# Side-chain edits at the interface between a minibinder and MoaD

A phenylalanine on a strand of bacterial molybdenum cofactor biosynthesis protein MoaD presented its aromatic ring to the binder, amid nonpolar side chains bordered by charged residues and loop backbone. A 79-residue minibinder against this site was edited by a script, with each trial made on the best design so far and compared with it. All structures and effects on binding described here were computed, and none was tested by experiment.

Target sequence: MEIKVRLFATLREGRGKELMISLDDHPTTQMIIDQLNIKKEDVAILLINGRDGALDRVLEKTDVVSLFPPVGGG

Starting binder sequence: PEEESRREALKFLKEFLKEYKVDEKYQKKLEKLLKKIKSPNDKEIYVGLAIREISREDGVDVAIKRIKRKIRKAIKKEQ

In the starting model, binder helix 3 ran across the site. At one end, binder E44 formed a salt bridge with target R12, and binder I45 rested on target A9, P69 and V71. Farther along, binder I51 and R52 lay against target L47. From helix 1, binder F12 reached target R6 and F8.

## Helix 1 and the edges of the site

In trial 1, F16N+Y20Q rendered the modelled binder stickier toward the target. Binder F16 had rested on target G50, which the smaller asparagine only grazed. Binder Y20 had made marginal contact with target R51, whereas glutamine formed a hydrogen bond to the backbone of target G50. Binder F12 also gained contact with target L47, and binder S55 bonded to the backbone of target D52. Amides may suit this loop's exposed backbone better than aromatic rings, although neither edit was tested alone. Both were carried forward.

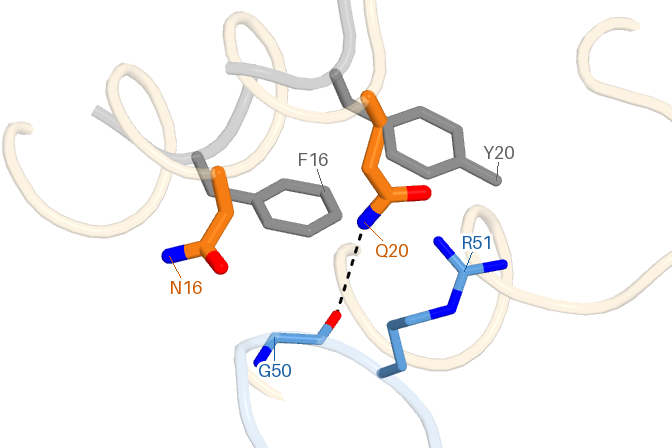
Binder edits F16N+Y20Q beside target G50 and R51, with old side chains in gray, new ones in orange and target residues in blue. In every panel, a dashed line is a polar contact in that particular model; the description keeps to bonds found in a majority of the models.

In trial 2, S5L appeared to improve predicted binding to the target. Serine and leucine alike only brushed target R12, and binder F12 lost its contact with target L47, so the contacts did not explain the gain. Leucine favors helices more than serine does and may have steadied helix 1. The edit was kept.

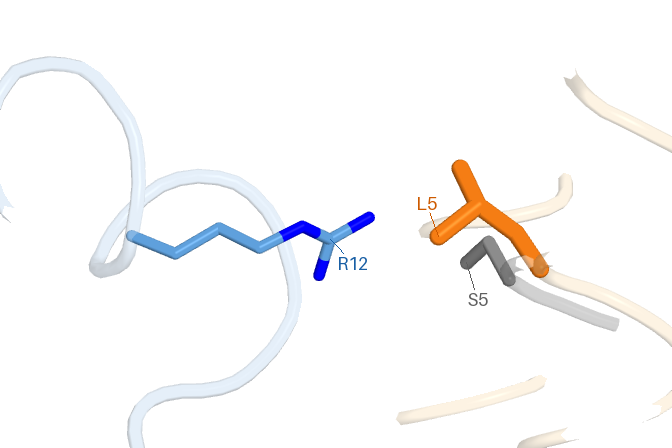
Binder edit S5L near target R12.

The E8D+F12E variant of trial 3 showed much poorer predicted binding. Aspartate preserved the salt bridge from binder position 8 to target K17. Binder F12, however, had lain against target R6, F8 and F68, and glutamate only skimmed R6 and F8. The bond from binder Q20 to target G50 and the contact of binder E44 with target F8 also disappeared. Placing a carboxylate beside aromatic rings was the likelier cause, but the two edits were not separated, and both were discarded.

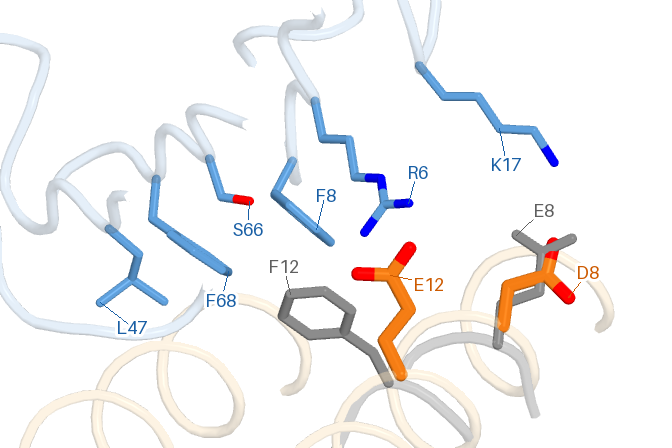
Binder edits E8D+F12E with target R6, F8, K17 and F68 among the residues drawn.

## Helix 3 over the target's strands and adjoining loop

In trial 4, R52P left the binder far less sticky in the prediction. Binder R52 had stretched across target I45, L47 and D52 and formed a hydrogen bond to the backbone of target A44. With proline, the binder could not be placed reliably. Proline lacks both arginine's reach and the backbone NH that a helix needs, so lost contacts and a distorted helix could each have contributed. Arginine was retained.

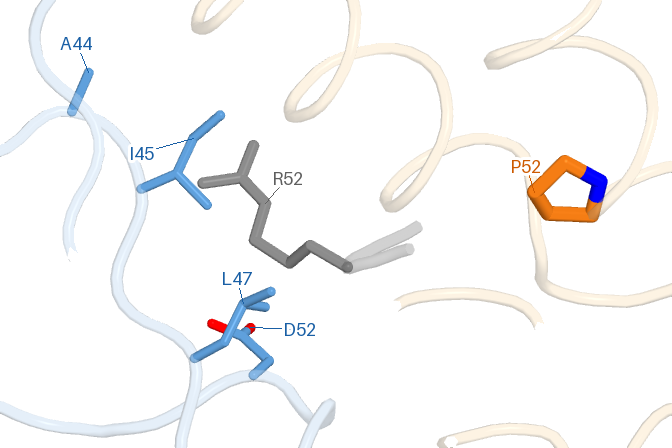
Binder edit R52P, overlaid on the earlier design's pose, with target A44, I45, L47 and D52.

In trial 5, V47A appeared to impair modelled binding and was dropped. Neither residue at binder position 47 made lasting contact with the target, and binder F12 even regained contact with target L47. The interface thus offered no explanation, though valine may have supported the binder's own fold.

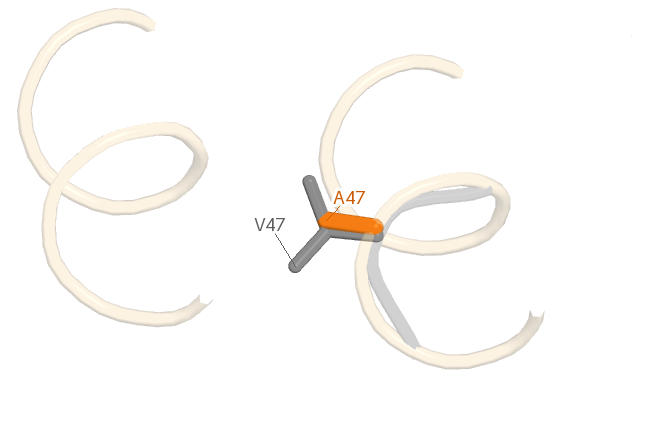
Binder edit V47A, with no target residue near enough to be drawn.

The I51Q variant of trial 6 showed far poorer computed binding. Like isoleucine, glutamine lay against target L47 and G50, and it added a hydrogen bond to the G50 backbone. Elsewhere, binder Q20 gained contact with target R51, while binder F12 lost contact with target R6. The new bond probably did not repay the cost of removing water from an amide beside a leucine side chain. The edit was rejected.

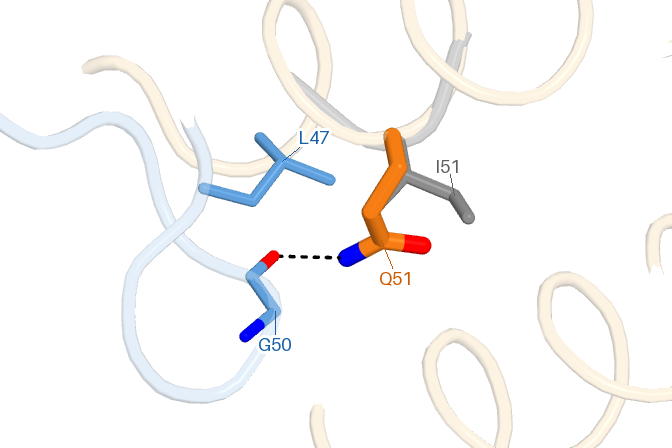
Binder edit I51Q beside target L47 and G50.

In trial 7, S55N was predicted to make the binder much less sticky toward the target. Binder S55 had touched target R51 and bonded to the backbone of target D52. Asparagine still touched R51 but bonded to the backbone of target G50 instead. Binder Q20 lost its own bond to that glycine, and the salt bridge between binder R56 and target D52 broke. The larger side chain seemed to have upset the polar network along this loop, and serine stayed.

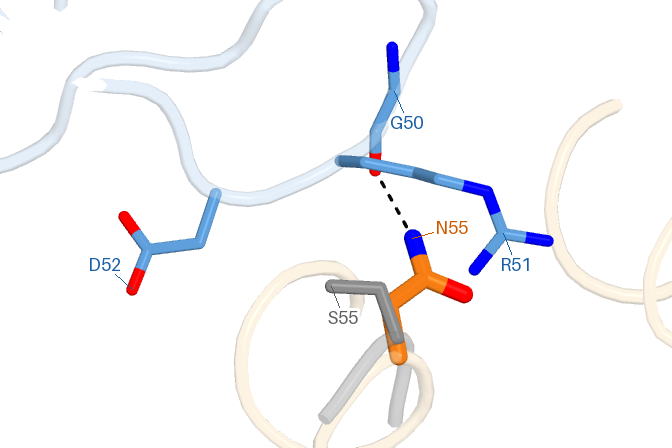
Binder edit S55N beside target G50, R51 and D52.

In trial 8, G48W appeared to impair predicted binding severely. Binder G48 had faced target I45, L47 and F68 with only faint contact, and the tryptophan variant yielded no dependable complex. Faint contact at a glycine need not indicate an empty pocket: the helix may have passed too close to the strands to admit an indole ring. Glycine was retained.

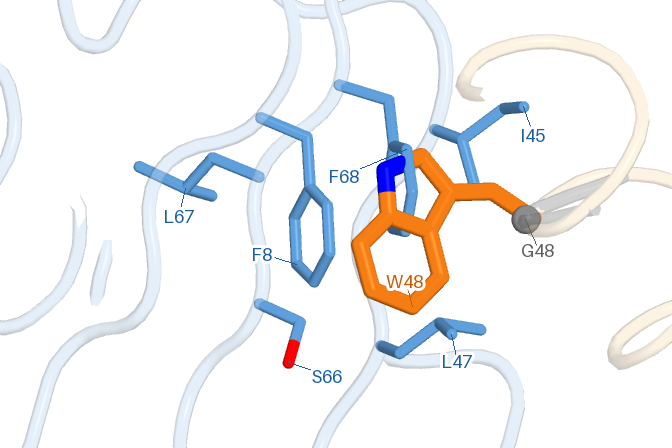
Binder edit G48W, overlaid on the earlier design's pose, with target residues including F8, I45, L47 and F68.

The S55T variant of trial 9 showed essentially unchanged predicted binding. Threonine preserved serine's contact with target R51 and its bond to the target D52 backbone, and added a backbone hydrogen bond to R51. Binder Q20 shifted from target G50 to R51, binder I51 lost contact with target G50, and binder D42 lost a bond to the backbone of target G72. A small hydroxyl side chain apparently sufficed here, with gains and losses roughly balanced. The best design so far kept serine.

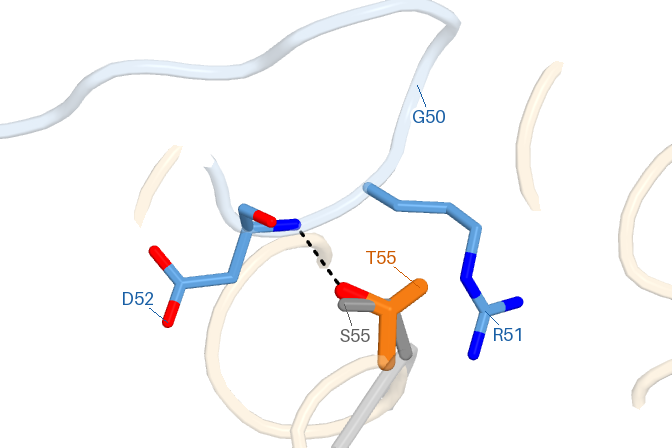
Binder edit S55T with target G50, R51 and D52.

In trial 10, S55R rendered the modelled binder far less sticky. Arginine bonded to the backbone of target N49 instead of D52 and lay along target G50 and R51, bringing its positive charge close to that of R51. Binder E8 gained packing against target K17, but binder Q20 and R52 lost their bonds to target G50 and A44, respectively. Repulsion plausibly contributed, although neutral asparagine had also fared badly, which pointed to size and the lost D52 bond as shared causes. The edit was discarded.

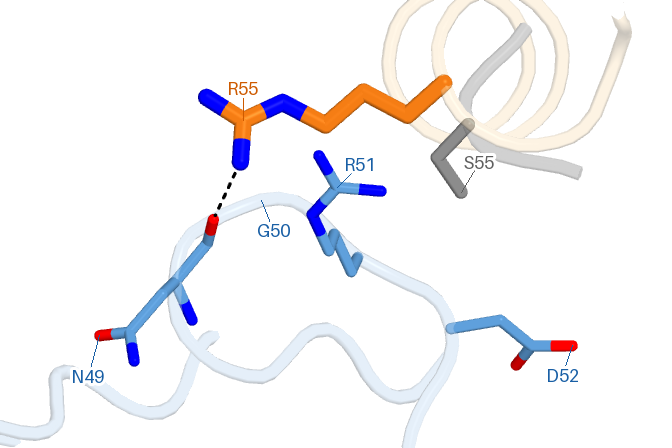
Binder edit S55R with target N49, G50, R51 and D52.

## The nonpolar patch around target F8, L47 and F68

In trial 11, F12V appeared to weaken predicted binding. Binder F12 had spanned target R6, F8 and F68, whereas valine reached only F8. This single edit suggested that nonpolar character was not enough and that the ring's breadth mattered, consistent with the earlier result for E8D+F12E. Phenylalanine was kept.

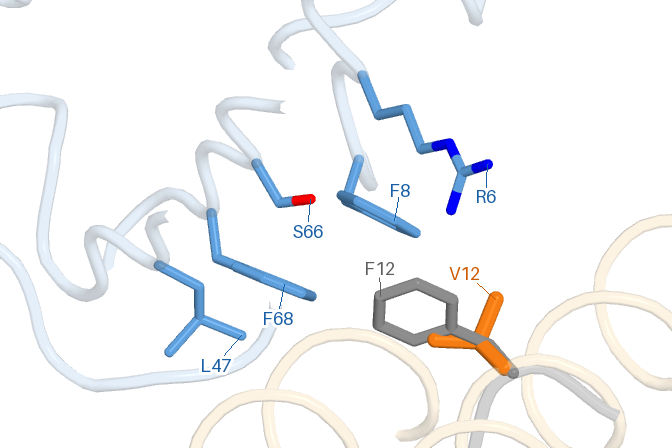
Binder edit F12V with target R6, F8, L47, S66 and F68.

The G48I variant of trial 12 showed much poorer modelled binding and was set aside. Glycine's light contact with target I45, L47 and F68 gave way to a complex too uncertain to interpret. Isoleucine matched these neighbors chemically, so lack of room was the more likely problem.

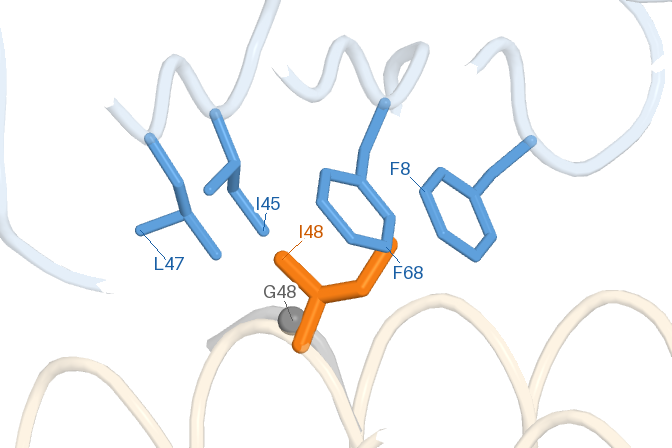
Binder edit G48I, overlaid on the earlier design's pose, with target F8, I45, L47 and F68.

In trial 13, I51L made the binder stickier toward the target in the prediction. Isoleucine had touched target L47 and G50, and leucine kept only L47. Binder Q20 gained contact with target R51 and binder N41 formed a hydrogen bond with target R12, while binder D42 lost its bond to target G72. Unlike glutamine, leucine kept this position nonpolar, and its different branching may have let helix 3 settle more favorably. The edit joined F16N+Y20Q and S5L in the best design so far.

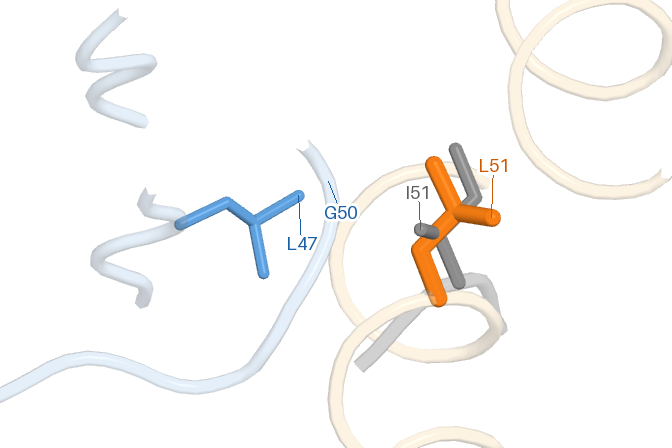
Binder edit I51L beside target L47 and G50.

In trial 14, G48V appeared to impair computed binding sharply. Where glycine had skimmed target I45, L47 and F68, valine left the binder without a trustworthy placement. Even this compact branched side chain seemed too large for the gap, and it was not adopted.

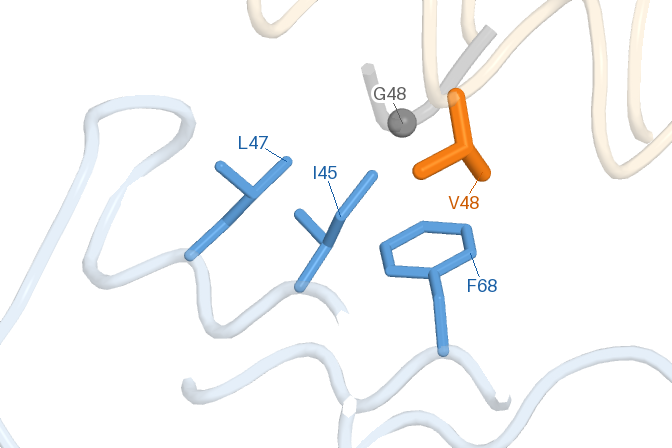
Binder edit G48V facing target I45, L47 and F68.

The F12S+I45A variant of trial 15 showed far poorer predicted binding. Binder F12 had covered target R6 and F8, and binder I45 had rested on target A9, P69 and V71. With both shortened, no reliable arrangement of the complex emerged, probably because too much nonpolar contact had been removed. F12V had already implicated position 12, but the share due to binder I45 could not be isolated. Neither edit was kept.

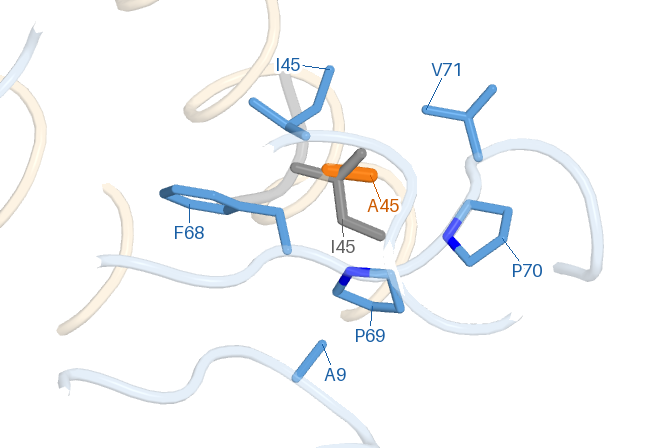
Binder edit I45A with target A9, I45, F68, P69, P70 and V71.

In trial 16, G48L rendered the modelled binder much less sticky. Glycine's close approach to target I45, L47 and F68 was again replaced by an uncertain placement. Leucine is well suited to helices, so the result argued for crowding as the common cause, rather than the beta branching of valine and isoleucine. Glycine remained.

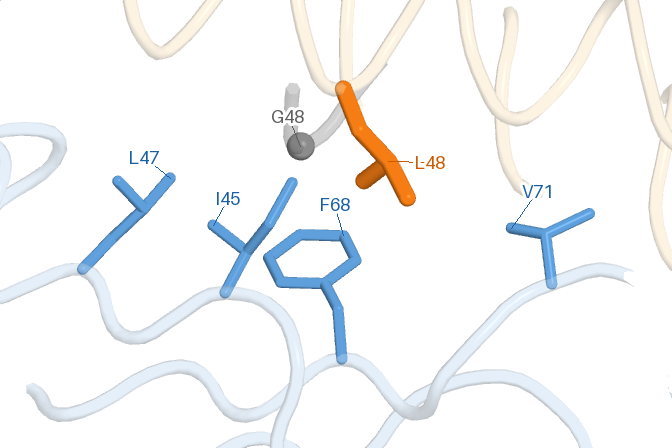
Binder edit G48L with target I45, L47, F68 and V71.

In trial 17, G48R appeared to impair predicted binding greatly and was rejected. The variant gave no credible complex from which to read new contacts. In glycine's place, arginine would have pressed both bulk and charge against target I45, L47 and F68. Given the results with uncharged replacements, bulk alone could have accounted for the loss.

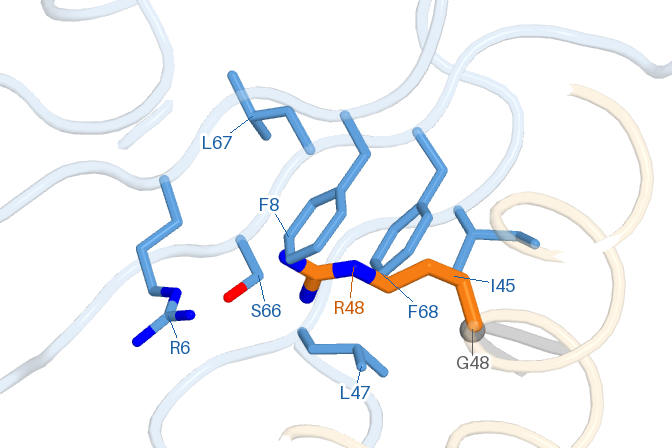
Binder edit G48R, overlaid on the earlier design's pose, with target residues including R6, F8, I45, L47 and F68.

## The interface as a whole

The best design overall was that of trial 13, which carried S5L+F16N+Y20Q+I51L. Its predicted binding was far better than that of the starting design, and its interface was modelled with confidence.

Final binder sequence: PEEELRREALKFLKENLKEQKVDEKYQKKLEKLLKKIKSPNDKEIYVGLALREISREDGVDVAIKRIKRKIRKAIKKEQ

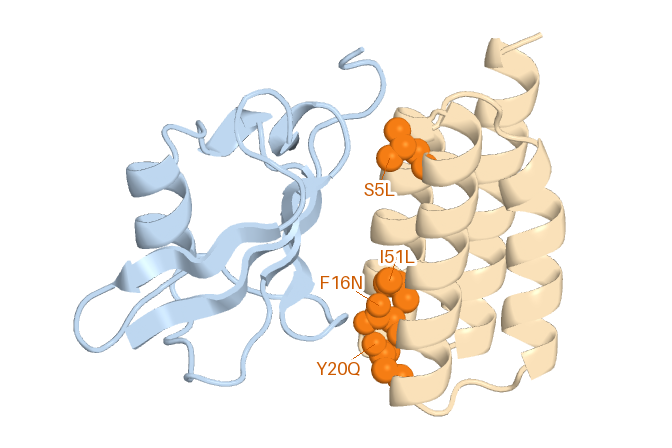
The whole final complex, with the target in pale blue, the binder in pale orange and side chains that differ from the start as orange spheres.

The predictions favored a helix lying close against the target's nonpolar strands, with glycine at binder position 48. Around it, they favored a broad aromatic ring at position 12 for target R6 and F8, leucine at 51 for target L47, and arginine at 52 across target I45, L47 and D52, although only proline was tried in its place. Binder I45 and Y46 covered the loop at target V71, and binder E8, E44 and R56 paired with target K17, R12 and D52, respectively, but none of these was tested alone.

Along the loop from target G50 to D52, the predictions favored amides at binder positions 16 and 20, judged as a pair, and serine or threonine at 55. Leucine at binder position 5 and valine at 47 were preferred despite little or no target contact. The changes to avoid were a bulky side chain at 48, proline at 52, a polar amide at 51, asparagine or arginine at 55, and loss of the ring at 12.